# Design review: a nanobody against Cas2

The target was the CRISPR-associated endonuclease Cas2 from Micromonosporaceae.

Target sequence: MNRPVLVVYDIVNDRRRAEVRARLGPIADRFQYSGWLVPPEVNLTAARVVADLAAVAGPADRIHGHAPCPDCARRARWLPARQPHRLTRQPGWTAH

Starting nanobody (both chains numbered sequentially): EVQLVESGGGLVQAGGSLRLSCVASGISLSNNINAWYRQPPGNERDWVATIIRGYLKYADSVKGRFTVSRDNAKNTLYLQMNSLEPEDTATYYCWDYYNRIWGQGTLVTVSS

Predicted complex (target, then binder):
């Protein structure tokens, strides 16, 4: 089942936070300082994404992953409304 | 045994082109998540490009200059680098997401 995965985290250590960004950048698009969207084309579950990030997390870090259904994803809202925050396809990816 | 082996690095003048290859053994690259990273001298490893099922993503610094591709019959990932700049000097690494495996890297040096 291909769903987007919304990833958010609380990581205060600069080195660990940079490592989490390095693992997410190749497969996800950043929408906020500590928020990322893994598009459904990547075909990863929330469980898999969080498990992969856990390898670099410390004991005080918090990482959340959610895979909203298509209807729930379409109900997402943003502020400011003109900025693209999509829980489906992100502009950084191109089809080939 | 699973391996990724990069090749094609070398010395090239600014404005030049270079094509890197990453040959996989022990796994199939088909329908996998593969990426190129680079590590400039004295710096951390930076993401360059990702390919997944015919979808592509590029770091902003290389968009329009670099192209990632995959040949499933040869089980090989490619990085075509055009309009090279001295800032592209780095060791380039191939990455496989599912197996968490890096290649050994291939050095690219861009002279001005």
């Amino acid at each position: 089942m291909n769903r987007p995965v919304l990833v958010v985290y609380d990581i205060v250590n600069d080195r660990r936070r940079a490592e989490v960004r390095a693992r997410l950048g190749p497969i996800a698009d950043r929408f906020q300082y500590s928020g990322w969207l893994v598009p459904p084309e990547v075909n990863l579950t929330a469980a898999r994404v969080v498990a992969d990030l856990a390898a670099v997390a410390g004991p005080a870090d918090r990482i959340h992953g959610h895979a909203p259904c298509p209807d729930c994803a379409r109900r997402a809202r943003w502020l400011p409304a003109r900025q693209p925050h999509r829980l489906t396809r992100q502009p950084g990816w191109t089809a080939h | 045994e699973v391996q990724l082996v990069e090749s094609g690095g070398g010395l090239v003048q600014a404005g030049g082109s270079l094509r890197l290859s990453c040959v996989a053994s022990g796994i199939s690259l088909s329908n996998n998540i593969n990426a190129w990273y680079r590590q400039p001298p004295g710096n951390e490893r930076d993401w360059v490009a990702t390919i997944i099922r015919g979808y592509l993503k590029y770091a902003d610094s290389v968009k329009g200059r670099f192209t990632v591709s995959r040949d499933n019959a040869k089980n090989t990932l490619y990085l075509q680098m055009n309009s090279l700049e001295p800032e592209d000097t780095a060791t380039y690494y191939c990455w496989d997401y599912y197996n968490r495996i890096w290649g050994q890297g291939t050095l690219v040096t861009v002279s001005s």

Every structure and outcome here is a computed prediction, and none was measured in a lab.

## The CDR2 backbone

The first variant made the edit L56T in CDR2, where the leucine had formed a backbone hydrogen bond with target T94 and rested against H96. Predicted binding was unchanged. Threonine kept those contacts and added hydrogen bonds to both residues, to no apparent benefit.

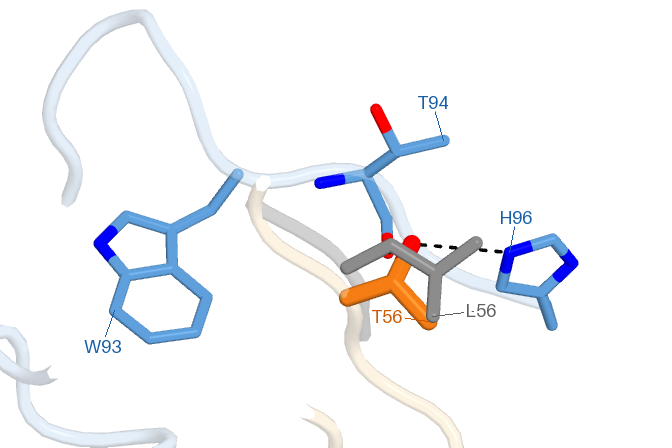
L56T beside target W93, T94 and H96, with the old side chain gray, the new one orange and the target blue. Here and below, any dashes link polar atoms that lie close in one sampled model; the text goes by what most predictions agree on, which may be fewer bonds.

L56R put a long, charged side chain at the same site. This too was predicted to be neutral, and the starting design remained the baseline. Arginine preserved the leucine's contacts, suggesting that the backbone mattered more here than the side chain.

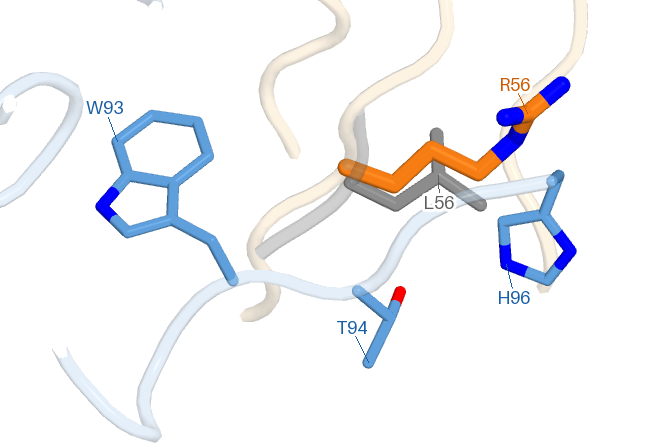
L56R beside target W93, T94 and H96.

## Anchors in CDR2 and CDR3

T50I in CDR2 was paired with Y97L in CDR3. Binder T50 had hydrogen-bonded to the target's P26 backbone and touched P26 and W93. Binder Y97 had lain against target I27, L44, R48 and D52, hydrogen-bonding to D52. The pair was predicted to weaken binding. No reliable pose emerged, so although both edits removed a hydroxyl, neither could be blamed individually.

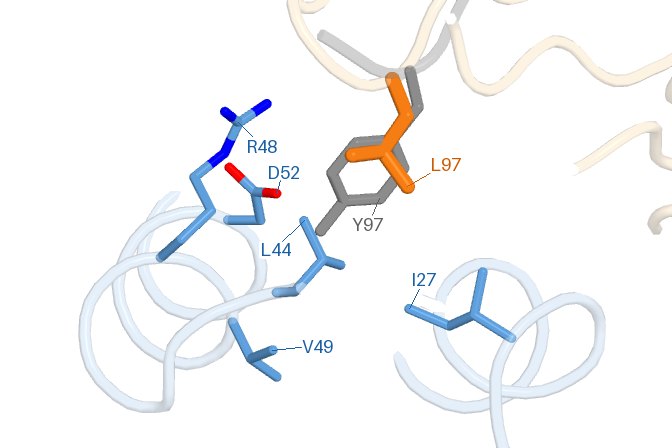
Y97L with target I27, L44, R48 and D52.

The next variant combined K57T and Y98F. The CDR2 lysine had hydrogen-bonded to the backbone of target G25 and A28, formed a salt bridge with D29 and touched G92 and W93. The CDR3 tyrosine had touched L44, with its backbone bonded to R48. Predicted binding was greatly reduced, and the binder could not be placed with confidence. Threonine's lack of reach and charge was a plausible cause, though Y98F may have contributed.

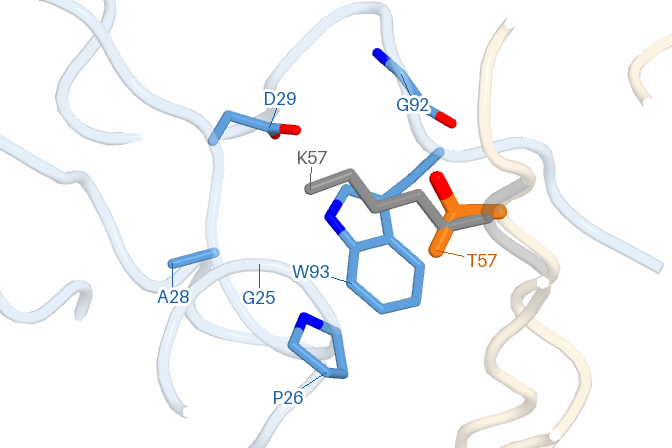
K57T laid onto the earlier design's pose, near target G25, A28 and D29.

## The face around target V42 and L44

I52A shortened a CDR2 side chain that had pressed against target V42 and W93. It was predicted to strengthen binding greatly and became the baseline. Alanine only grazed target E41, but the pose shifted: binder I33 reached V42 and binder Y55 reached I27 and P39, while several contacts with the target's C-terminal tail disappeared. The bulky isoleucine had probably kept its neighbors from settling onto this hydrophobic patch.

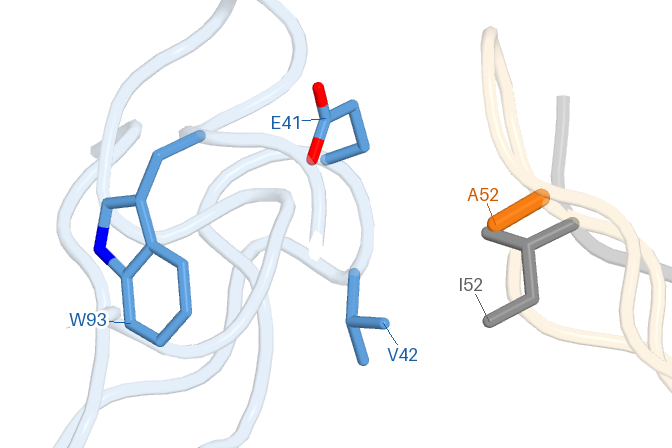
I52A with target E41, V42 and W93.

Y97H replaced the ring lying against target I27, L44, R48 and D52, which hydrogen-bonded to D52 and now, through its backbone, to R48. Predicted binding did not change. Histidine retained these bonds and the packing on I27 and L44, so a smaller polar ring seemed sufficient.

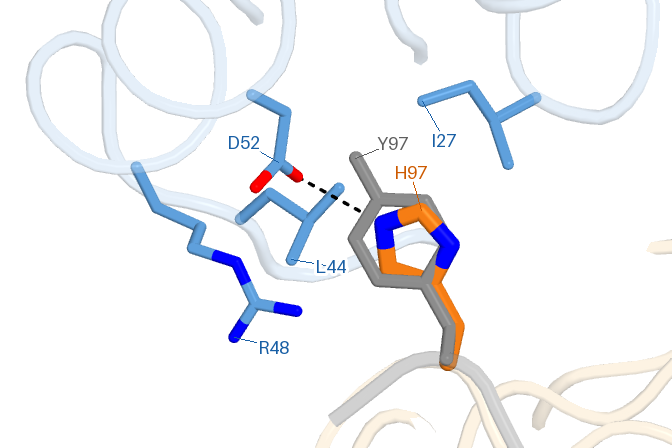
Y97H with target I27, L44, R48 and D52.

Y55I and Y97R together replaced the CDR2 tyrosine covering target I27, P39 and V42 and the CDR3 tyrosine beside D52. They were expected to hurt badly. Arginine formed a salt bridge with D52 but lost the contacts with R48, while isoleucine left I27 and V42 for E41 and W93. CDR2 regained bonds to the tail, which apparently could not compensate for losing the rings.

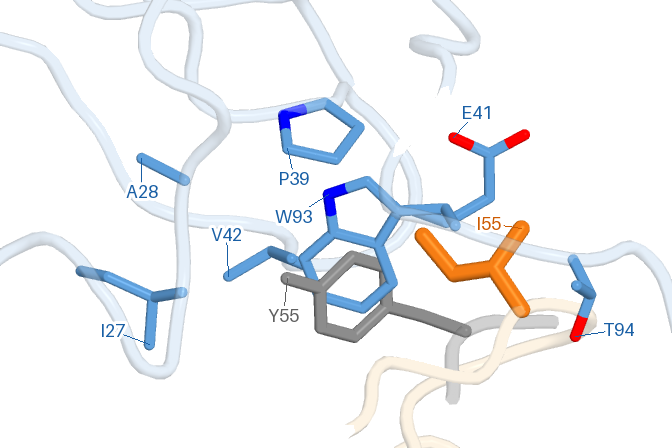
Y55I with target I27, P39, E41, V42 and W93.

Y98R and R100Y exchanged residue types within CDR3. Binder Y98 had touched target L44 and bonded to the N43 backbone and to R48. Binder R100 had formed a salt bridge with D52, close to the like-charged R48. The exchange was predicted to be strongly deleterious. The new arginine kept only the backbone bond to R48, the new tyrosine merely touched D52, and binder Y97 lost R48. Either the missing salt bridge or the lost hold on N43 and L44 could have been responsible.

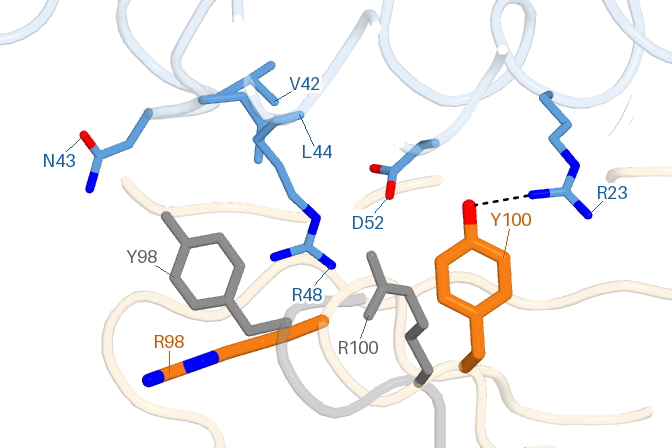
Y98R and R100Y with target N43, L44, R48 and D52.

## CDR2 and the target's G25–D29 stretch

K57L, on its own, replaced the lysine that bonded to target D29 and the backbone of G25 and A28. Predicted binding fell sharply, with no dependable pose. Leucine, like threonine earlier, lacked the amine that suits backbone carbonyls, pointing to this lysine as an anchor.

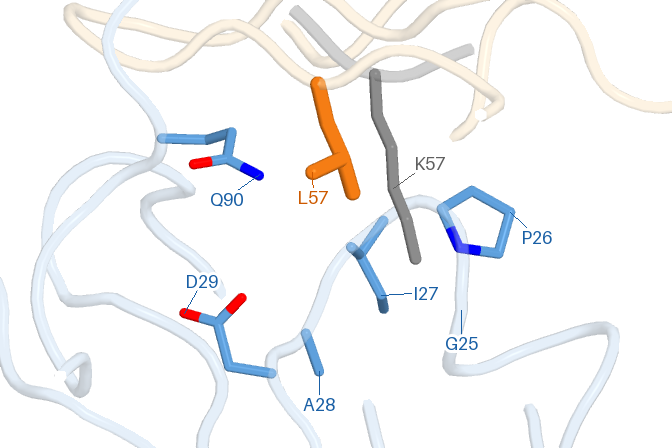
K57L with target G25, A28 and D29.

Y55W enlarged the ring over target I27, P39 and V42, while Y97F removed the hydroxyl available to D52. The combination was predicted to be neutral. In a shifted pose, tryptophan added E41 and phenylalanine touched P26 and I27, but the bond to D52 and binder K57's salt bridge were lost. Gains and losses may have cancelled.

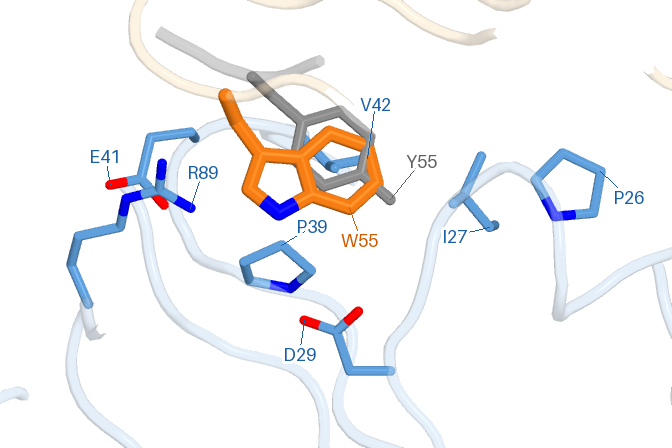
Y55W with target I27, P39, E41 and V42.

G54L filled out a CDR2 glycine that had just brushed target E41, and Y55I again replaced the ring on I27, P39 and V42. Predicted binding was reduced. Leucine touched E41 and CDR2 engaged the tail at T94 and H96, but isoleucine missed I27 and binder Y97 lost its bond to R48. Tail contacts again looked like a poor substitute.

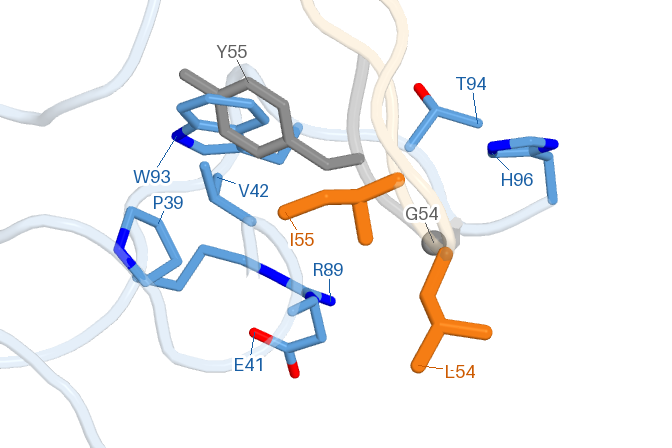
G54L and Y55I with target P39, E41, V42, T94 and H96.

T50A removed the hydroxyl bonded to the target's P26 backbone, and Y55D put an acid in place of the ring on I27, P39 and V42. This pair was expected to hurt. The pose moved, alanine still touched P26, and aspartate left the patch, forming a salt bridge with target R86 near the like-charged E41. The lost bond, lost packing and repulsion were all possible causes.

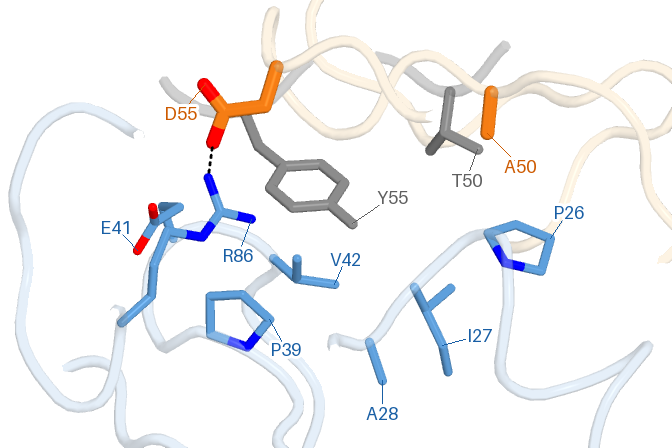
T50A and Y55D with target P26, I27, E41 and R86.

## CDR1 and its neighbors

I33M changed the CDR1 residue touching target V42 and L44. Predicted binding stayed about level. Methionine also reached I27, but binder Y97 lost its packing on L44 and R48 and its bond to D52, perhaps offsetting that gain.

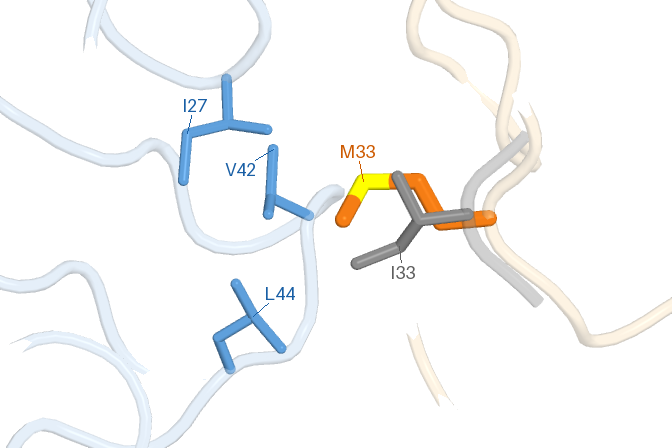
I33M with target I27, V42 and L44.

T50N offered an amide in place of the hydroxyl bonded to the target's P26 backbone. It was predicted to weaken binding severely. Asparagine kept both the bond and the packing on P26, and although binder Y97 lost its bond to R48, the contacts did not explain so large a drop.

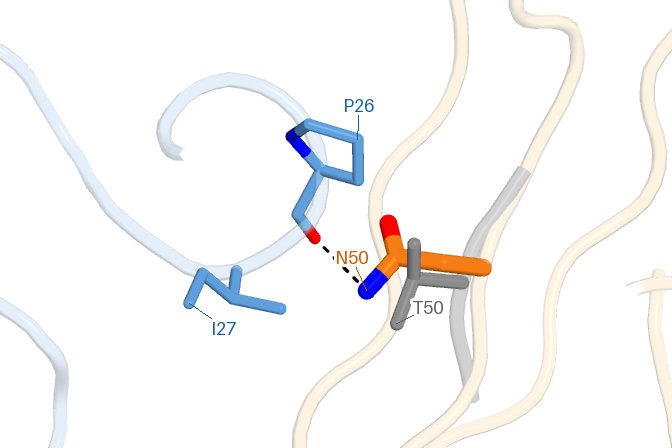
T50N with target P26 and I27.

I33A trimmed the side chain on target V42 and L44, while Y55W enlarged the ring on I27, P39 and V42. Predicted binding was improved, and both edits entered the baseline. The pose shifted, with alanine still touching V42, tryptophan extending to A28 and hydrogen-bonding to D29, and binder N31's backbone bonding to N43. Binder K57 lost its salt bridge. The smaller residue may have made room for a better fit, but neither edit was tested alone.

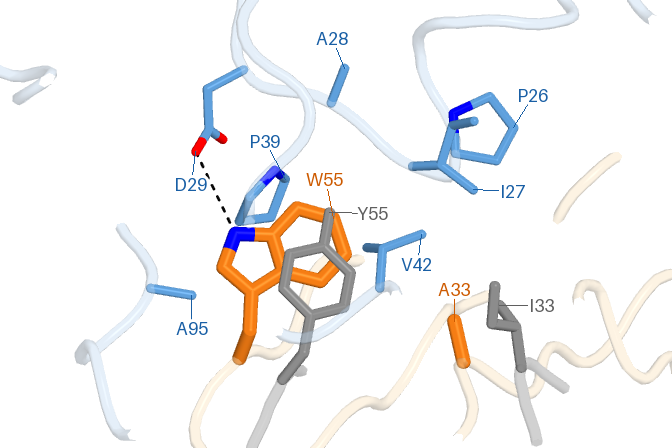
I33A and Y55W with target I27, A28, D29, P39 and V42.

## CDR3 at the V42–L44 loop

Y98Q replaced a tyrosine that now rested on target N43, its backbone still bonded to R48. The edit was predicted to be beneficial and was kept. Glutamine retained the R48 bond, touched L44 and hydrogen-bonded to the backbone of V42 and N43, while binder W55 traded A28 and D29 for E41. A flexible amide probably suited this loop's backbone better than a rigid ring.

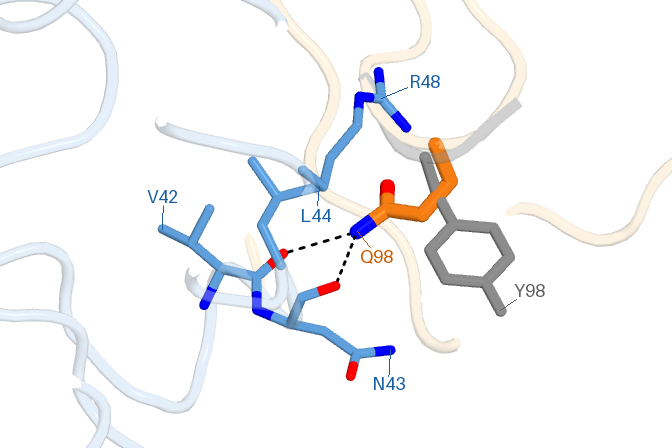
Y98Q with target V42, N43, L44 and R48.

## What the target favors

The best design carried I33A, I52A, Y55W and Y98Q. Its modelled interface was confident, and its predicted binding was greatly improved over the start.

Final sequence: EVQLVESGGGLVQAGGSLRLSCVASGISLSNNANAWYRQPPGNERDWVATIARGWLKYADSVKGRFTVSRDNAKNTLYLQMNSLEPEDTATYYCWDYQNRIWGQGTLVTVSS

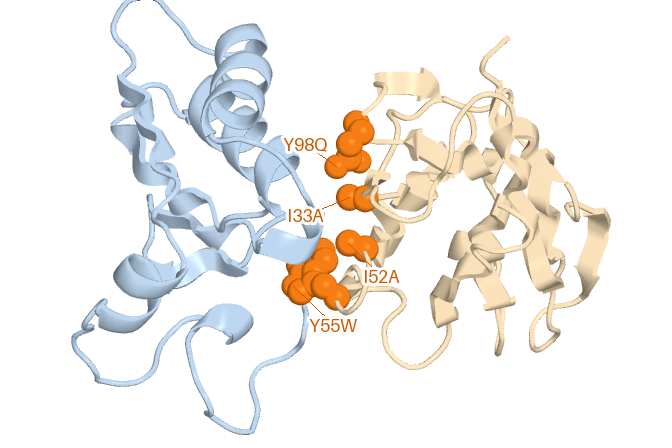
The final complex, with the target pale blue, the binder pale orange and the side chains that differ from the start as orange spheres.

The predictions favored an aromatic ring at binder position 55 over target I27, P39 and V42, with alanine at 52 and, alongside tryptophan, at 33. They also favored polar groups facing the target's backbone: binder T50 for P26, K57 for G25 and A28, and Q98 for V42 and N43. Near target R48 and D52, the best design kept a ring at binder position 97 and a salt bridge from R100, though that arginine was never changed alone.

The changes to avoid were replacing binder K57 or T50, restoring bulk at 52 and, on the evidence of paired edits, removing the rings at 55 and 97. Extra contacts with the target's C-terminal tail brought no predicted gain.